The target is a flavin reductase from Krasilnikovia cinnamomea, possibly just one domain of it, and the starting design is a nanobody that meets it mainly through the CDR3 loop. The structures and outcomes here all come from computation, so real binding may differ.

Target sequence: MTASSPDEHVGQRPTWLCRACAQPWPCPDARRELLQEFQGFTSVLTIYLSAQMCEAIQDFALHHDAPPPNLYQRFLGWVRSPESGEEPSA

Starting nanobody: QVQLQQSGGGLVQAGGSLRLSCAASGRTSSTILMGWFRQAPGKEREFVGGISSSGGRTTYADSVRGRFTISRDDAKATVYLQMNSLKPEDTAVYYCATLDRSLIRRGSSSPFIWGQGTQVTVSS

Co-folded model of the target and the binder:
Amino acid sequence: MTASSPDEHVGQRPTWLCRACAQPWPCPDARRELLQEFQGFTSVLTIYLSAQMCEAIQDFALHHDAPPPNLYQRFLGWVRSPESGEEPSA
Amino acid sequence: QVQLQQSGGGLVQAGGSLRLSCAASGRTSSTILMGWFRQAPGKEREFVGGISSSGGRTTYADSVRGRFTISRDDAKATVYLQMNSLKPEDTAVYYCATLDRSLIRRGSSSPFIWGQGTQVTVSS
Repeated sequence: MTASSPDEHVGQRPTWLCRACAQPWPCPDARRELLQEFQGFTSVLTIYLSAQMCEAIQDFALHHDAPPPNLYQRFLGWVRSPESGEEPSA
Repeated sequence: QVQLQQSGGGLVQAGGSLRLSCAASGRTSSTILMGWFRQAPGKEREFVGGISSSGGRTTYADSVRGRFTISRDDAKATVYLQMNSLKPEDTAVYYCATLDRSLIRRGSSSPFIWGQGTQVTVSS
């Protein structure tokens, strides 16, 4: 557990870009944090991310922007496969 | 909001046992799961085990498999970690954590709520 979290990787609404790094949420850092937090509870993580994806779909629809492609892959596709959902740097 | 109060812990000889408790107060009907984590000095926090509110399914880290058991008392809103066959490498501050339903809608990468921590020291 870190002593401080000044650069929290939160998906900002309505864009769902990460507050800390501006990448599409869940960004690589958020994915790592989520896997650590939900270690041992992948089915619960899947439920949590499905709810987030539903919120994102609603936000995109309300703003009449073209929805980003492959939202399922972005929010959920990396959870069931550690290799496809994790981008290890070292 | 849900608040977590931990109890138990202390000093024990290798091979001994301890039981940790984590009592939830506040809006406990929104709790989805409770988990146990530990952090030794100079190391990152690691998962120990957890229990979901649905079905009571438990999961354990490989390092504690067969030695630690998680159980739940719904009437007291309390989760227990029974630690048997303790080893010096189990020495750490143990934290309980919970996922609160109210956090599902925030886009957070850290949605858990954490207890205050309990020191466990296993002497050789």

Numbering runs sequentially along each chain, with no antibody scheme. The nanobody's Leu99, Ile104, Pro111 and Phe112, all in CDR3, cover a helical surface formed by the target's Glu37, Phe38 and Tyr48, while the glycine and serines at 107 to 109 supply hydrogen bonds. Nearby, Leu33 of CDR1 and the framework's Phe47 lie against the target around its Phe41. Every replacement is made in the nanobody, on the running best, which at first is this starting design.

What happens with phenylalanine in place of Gly107? The variant ranks far lower. The glycine's backbone hydrogen-bonds to the target's Gly11, Trp25 and Gln52, whereas the variant has no reliable placement on the target. A loop that approaches this closely may have no room for a ring.

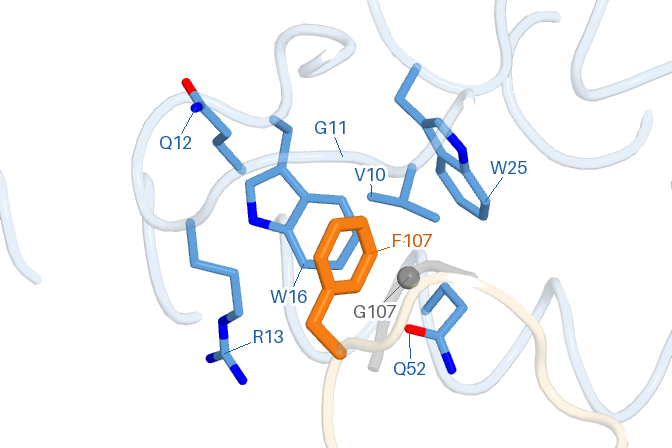
Phenylalanine in place of Gly107 near the target's Gly11, Trp25 and Gln52, with the old side chain gray, the new one orange and target residues blue. These views use one predicted model apiece and draw its polar contacts as dashes; only those that persist from model to model count as bonds in the text.

How does isoleucine in place of CDR3's Leu103 fare? It is predicted to bind worse. The leucine makes no consistent contact with the target, yet the variant's position becomes uncertain. The contacts do not explain this, though branching nearer the backbone might alter the loop's shape.

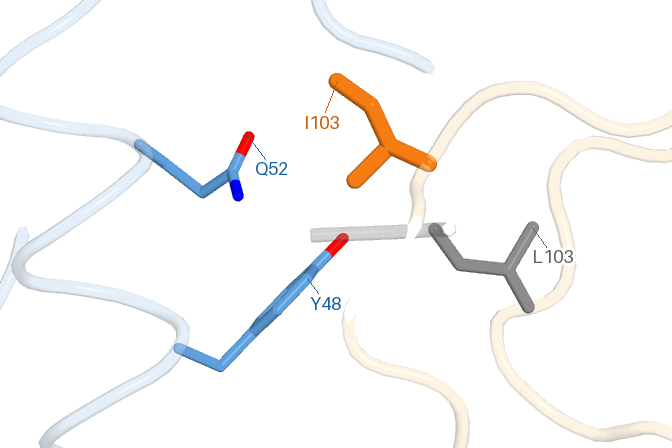
Isoleucine in place of Leu103, overlaid on the earlier pose beside the target's Tyr48 and Gln52.

What about isoleucine in place of both Leu33 and Leu99, with arginine in place of CDR2's Ser52? The ranking is essentially unchanged. Ile33 keeps the target's Val44 but loses its Phe41, and Ile99 still meets its Phe38. Arg52 reaches the target's Ser43, Val44 and Ile47, where serine had no stable partner. Gains and losses may cancel, and the starting design stays.

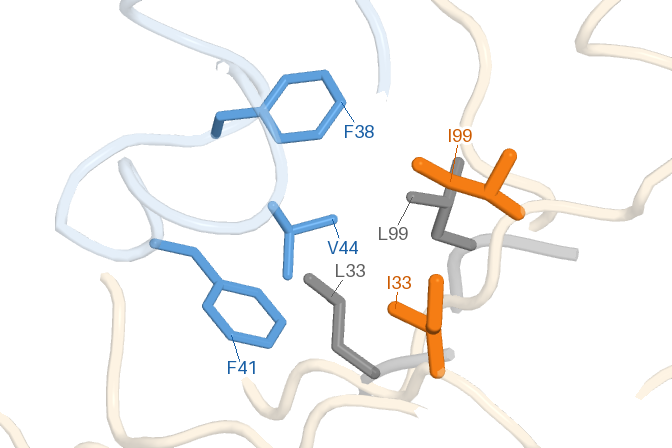
Isoleucine in place of Leu99 and Leu33, with the target's Phe38, Phe41 and Val44.

What comes of threonine in place of Arg57, aspartate in place of Ser109 and leucine in place of Pro111? The result is a large predicted loss, with no dependable pose. Ser109 hydrogen-bonds to the target's His9 backbone and Glu33, so aspartate could face a like charge. Pro111 rests on the target's Phe38 and Tyr48, while Arg57 in CDR2 has no regular contact. The three effects cannot be separated.

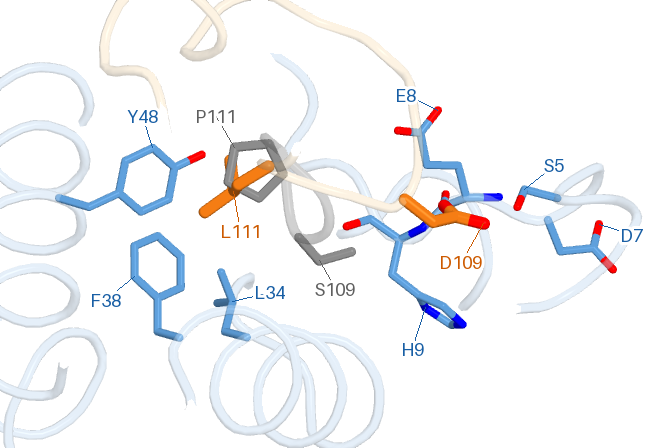
Aspartate in place of Ser109 and leucine in place of Pro111, overlaid on the earlier pose near the target's His9, Phe38 and Tyr48.

How does the design respond to phenylalanine in place of Leu99, arginine in place of Leu103 and leucine in place of Ile104? It ranks higher and becomes the running best. Where Leu99 reaches only the target's Phe38, Phe99 also meets Val44 and Tyr48, plausibly filling this hydrophobic patch more fully. Leu104 stays on the target's Tyr48 and adds a backbone hydrogen bond to its Gln52, while Arg103 only grazes Tyr48. Elsewhere, the nanobody's Ile32, Phe37 and Thr59 gain contacts as its Phe47 and Gly107 lose some. The credit belongs to the set.

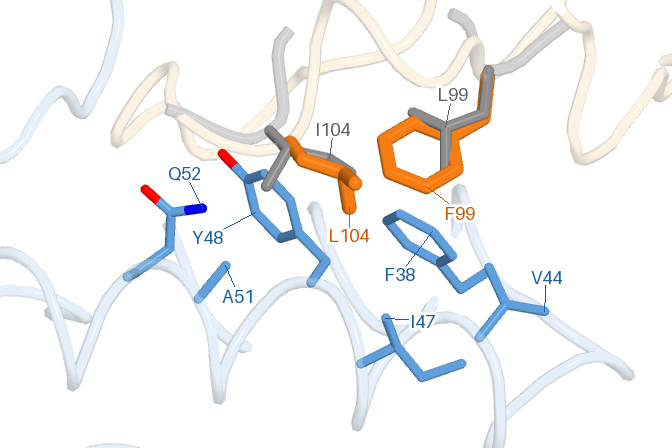
Leucine in place of Ile104 and phenylalanine in place of Leu99, with the target's Phe38, Val44, Tyr48 and Gln52.

What follows from glutamine in place of Thr59, serine in place of Arg106 and lysine in place of Pro111? The combination is computed to be strongly unfavorable, and its placement is unresolved. Thr59 in CDR2 lies against the target's Gly40 and Phe41, and Arg106 makes only glancing contacts. Pro111 sits among the target's Leu34, Phe38 and Tyr48, probably a poor setting for a charge.

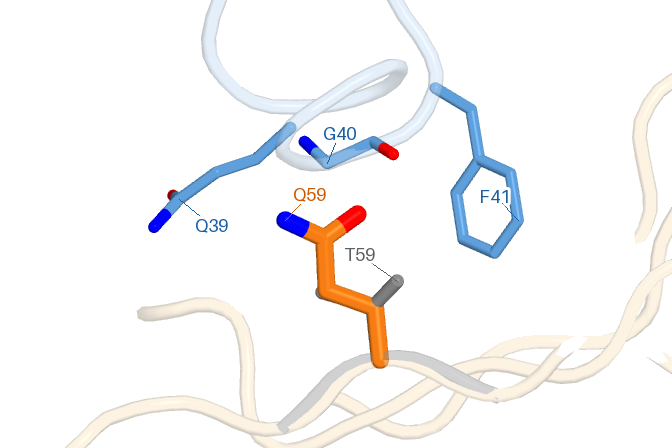
Glutamine in place of Thr59, overlaid on the earlier pose by the target's Gln39, Gly40 and Phe41.

Where does the design stand with leucine in place of both Arg103 and Arg106, and tyrosine in place of Arg105? It ranks lower. Positions 103 and 106 only brush the target before and after. Tyr105 lies against the target's Ala51 and Glu55 but cannot keep the arginine's salt bridge to Glu55, a plausible source of the loss.

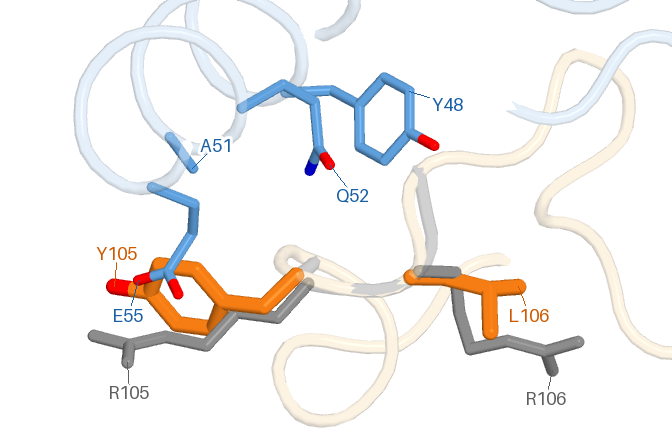
Tyrosine in place of Arg105 and leucine in place of Arg106, with the target's Tyr48, Ala51, Gln52 and Glu55.

What is the effect of tyrosine in place of Ser52, isoleucine in place of Leu104 and asparagine in place of Ser110? The variant is predicted to bind much worse. Tyr52 gains a hydrogen bond to the target's Ser43 and Ile104 keeps the leucine's contacts, but Asn110 loses the serine's hydrogen bond to the target's Glu37. The pose also moves, and the nanobody's Ile32, Phe37 and Phe47 lose contacts, which may outweigh new ones at Gly107 and Ser109.

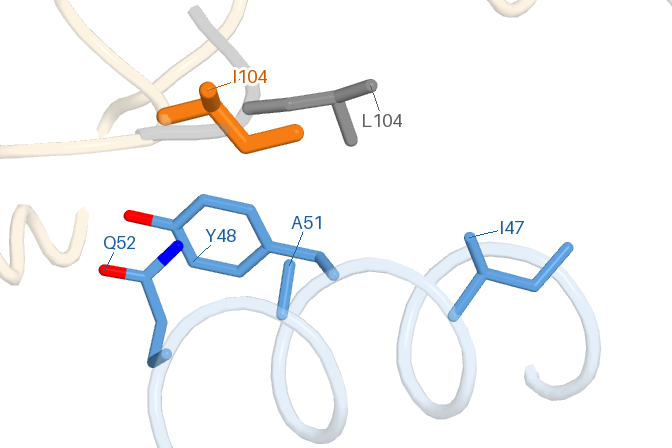
Isoleucine in place of Leu104, with the target's Ile47, Tyr48, Ala51 and Gln52.

And with tryptophan in place of Phe99, tyrosine in place of Arg103 and glutamine in place of Phe112? The ranking falls steeply, and no trustworthy complex emerges. Tryptophan may be too bulky for the space between the target's Phe38, Val44 and Tyr48, while glutamine removes a ring that covers its Glu37 and Phe38. Either could matter, as could the change at the lightly engaged position 103.

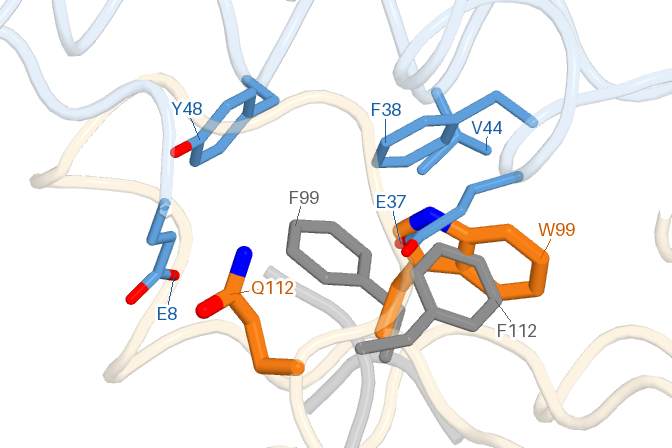
Tryptophan in place of Phe99 and glutamine in place of Phe112, overlaid on the earlier pose near the target's Glu37, Phe38 and Tyr48.

What do leucine in place of both Ile32 and Phe99, and isoleucine in place of Arg105, bring? They bring a large predicted loss, with the nanobody's position in doubt. Ile32 in CDR1 and Phe99 both touch the target's Val44, and Arg105 pairs with its Glu55. Disturbing hydrophobic contact and a charge pair together may simply be too much.

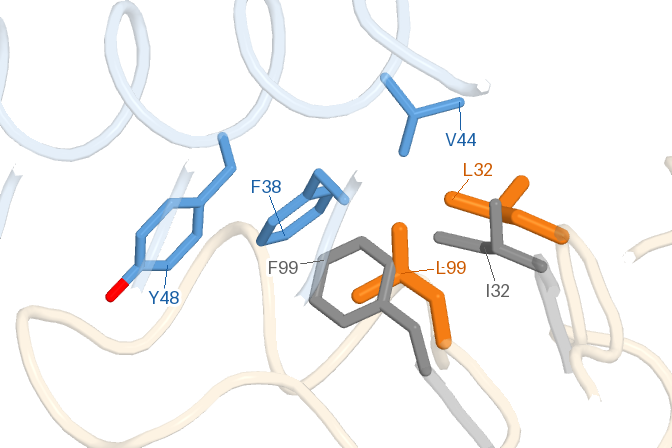
Leucine in place of Phe99 and Ile32, with the target's Phe38, Val44 and Tyr48.

How do arginine in place of Gly50, tyrosine in place of Arg105 and methionine in place of Ser109 work out? They are computed to be highly unfavorable, leaving no convincing arrangement. Gly50 in CDR2 skims the target's Phe41, where arginine might be crowded. The other replacements remove the side chains that bond to the target's Glu55, His9 and Glu33, so there are several possible causes.

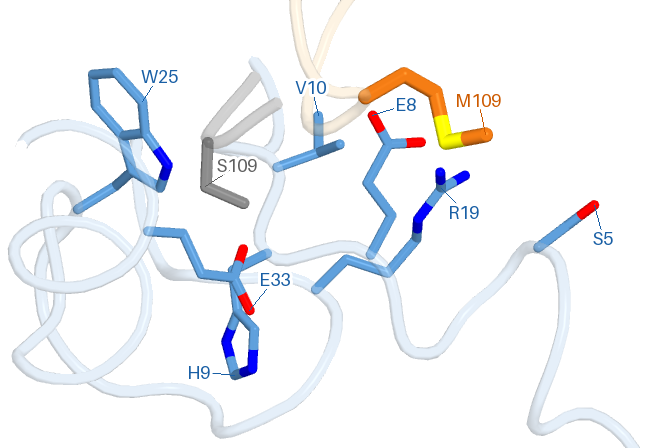
Methionine in place of Ser109, overlaid on the earlier pose near the target's Glu8, His9 and Glu33.

What does glycine in place of Ser108 do? It gives a predicted gain and is carried forward. The serine's hydrogen bonds to the target's Glu8 and Tyr48 give way to a backbone pairing with its Gly11, taken over from the nanobody's Gly107. The pose shifts: Leu104 gains the target's Ile47 and Ala51, and the backbone of Ser109 leaves His9 for Tyr48. Glycine's flexibility probably lets the loop settle differently, showing how one replacement can rearrange its neighbors' contacts.

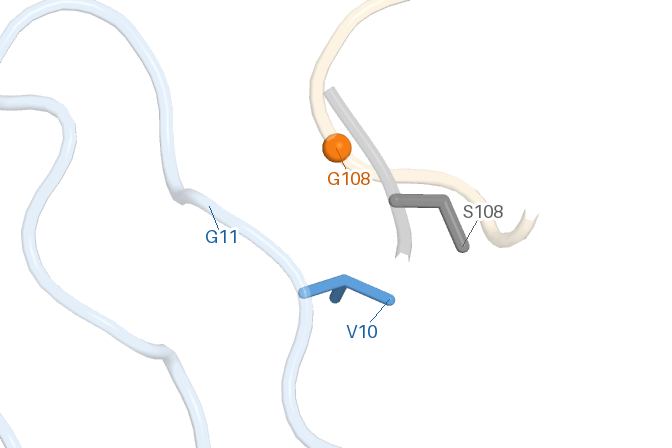
Glycine in place of Ser108 near the target's Val10 and Gly11, with the earlier nanobody overlaid on the new pose.

What if valine stands in place of Phe99? The variant ranks far lower. Valine retains the target's Phe38 but falls short of its Val44 and Tyr48, and the nanobody's Leu104 loses the target's Ala51. New backbone hydrogen bonds to the target's Gln52 do not compensate. Because this replacement comes alone, it is direct evidence that the predictions depend on the ring at 99.

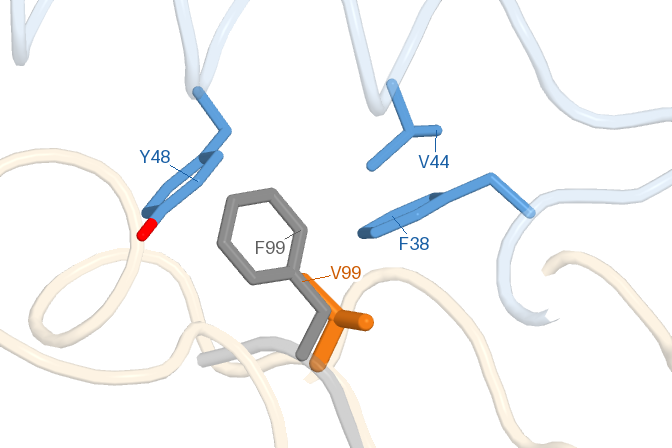
Valine in place of Phe99, with the target's Phe38, Val44 and Tyr48.

How about leucine in place of Phe99, isoleucine in place of Leu104 and proline in place of Ser109? Predicted binding is much worse, and the pose is indeterminate. The first two alter side chains flanking the target's Tyr48, to which the backbone of Ser109 also bonds. Proline restricts the backbone and lacks an amide hydrogen, so it could disrupt that bond too.

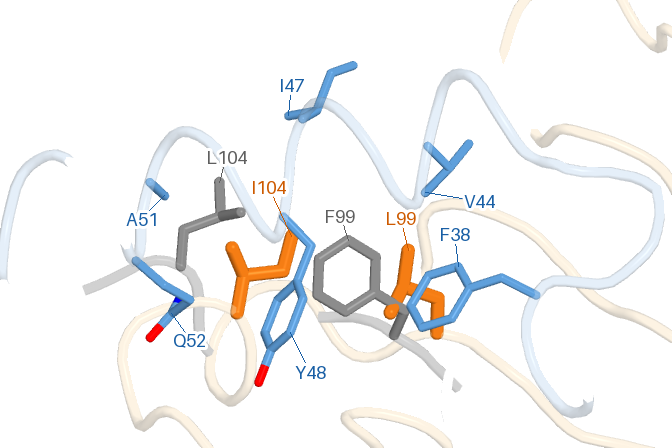
Isoleucine in place of Leu104 and leucine in place of Phe99, with the target's Phe38, Ile47, Tyr48 and Ala51.

What results from methionine in place of Leu33, glycine in place of Ser52 and aspartate in place of Arg103? This variant ranks far lower and cannot be placed with assurance. Leu33 nestles against the target's Phe38, Phe41 and Val44, and a more flexible methionine may fit less snugly. The other two positions are marginal contacts, although reversing the charge at 103 could also count.

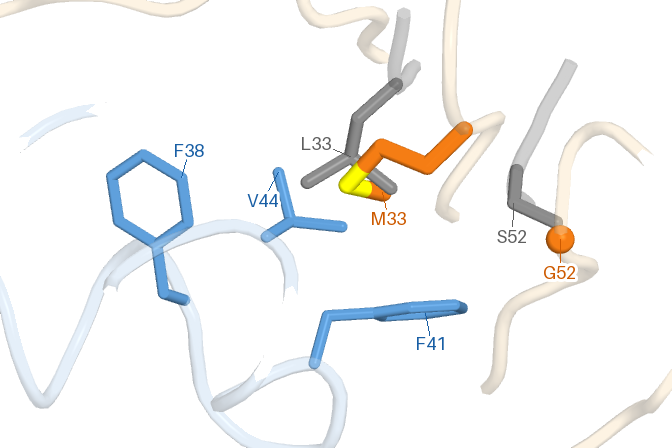
Methionine in place of Leu33 and glycine in place of Ser52, with the target's Phe38, Phe41 and Val44.

What happens with isoleucine in place of Thr59, phenylalanine in place of Arg103 and leucine in place of Arg106? The predicted loss is large. Ile59 still meets the target's Gly40 and Phe41, Phe103 grazes its Tyr48 and Gln52 as arginine does, and Leu106 adds only a faint touch on Gln52. These nearly unchanged contacts leave the drop unexplained.

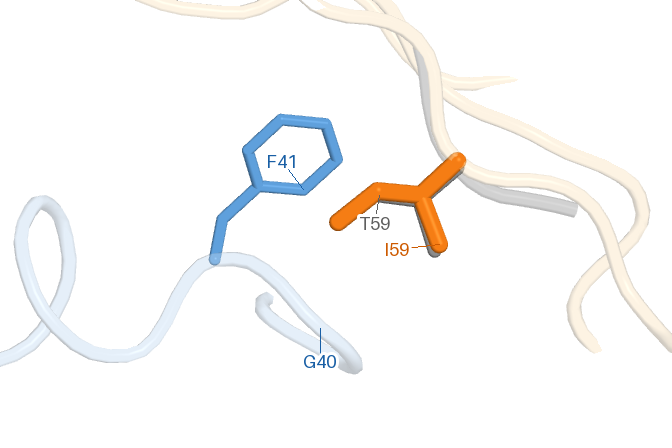
Isoleucine in place of Thr59, with the target's Gly40 and Phe41.

What comes of leucine in place of Ser52, glutamate in place of Ser109 and tryptophan in place of Phe112? Together they are computed to be favorable, and all three are kept. Leu52 makes full contact with the target's Phe41, which serine only skims. Glu109 preserves the backbone hydrogen bond to the target's Tyr48. Trp112 still covers the target's Glu37 and Phe38, and its ring can donate a hydrogen bond to Glu37. Both added interactions are plausible contributors, though neither is tested alone.

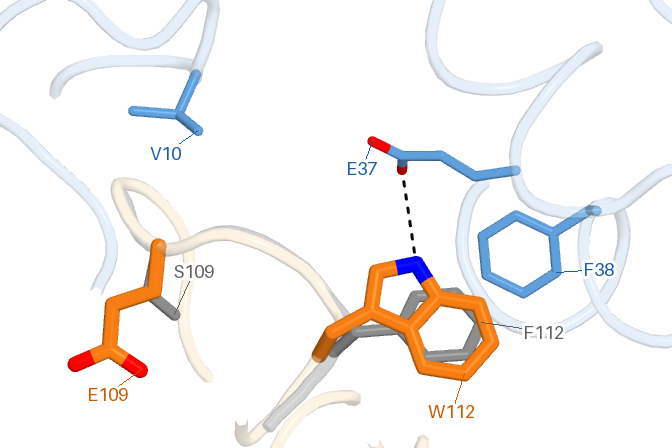
Tryptophan in place of Phe112 and glutamate in place of Ser109, with the target's Val10, Glu37 and Phe38.

This last variant is the best overall, carrying Leu52, Phe99, Arg103, Leu104, Gly108, Glu109 and Trp112 as its replacements. It ranks far above the start, with moderate confidence in its predicted interface.

Final nanobody: QVQLQQSGGGLVQAGGSLRLSCAASGRTSSTILMGWFRQAPGKEREFVGGILSSGGRTTYADSVRGRFTISRDDAKATVYLQMNSLKPEDTAVYYCATFDRSRLRRGGESPWIWGQGTQVTVSS

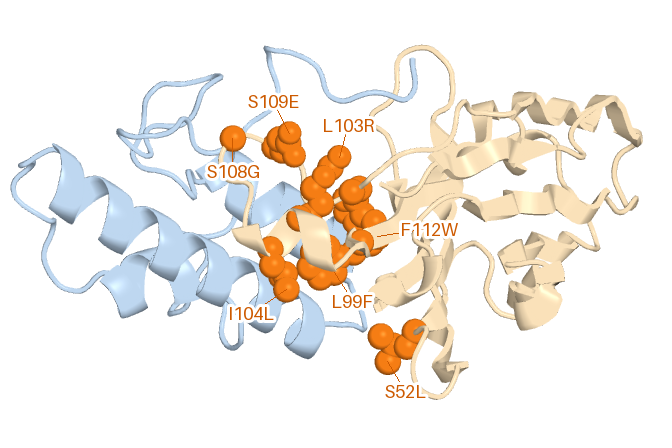
The final complex, with the target pale blue, the nanobody pale orange and side chains that differ from the start as orange spheres.

The predictions favor a binder that covers the target's Phe38, Val44 and Tyr48, with phenylalanine at nanobody position 99 and proline at 111. The target's Phe41 suits nonpolar contact from the nanobody's Leu33, Leu52 and Thr59, and its Ile47 and Ala51 suit leucine at 104. Around this core, the favored design offers tryptophan at 112 to the target's Glu37, arginine at 105 to its Glu55, and backbone hydrogen bonds to its Gly11, Tyr48 and Gln52 from a loop with glycines at 107 and 108.

The clearest things to avoid, each tested alone, are a bulky ring at 107 and a side chain as small as valine at 99. Isoleucine at 103 is also disfavored, so even a residue with little target contact needs care. Replacing Pro111 or Arg105 always accompanies a predicted loss, but only alongside other replacements, which makes those cautions less certain.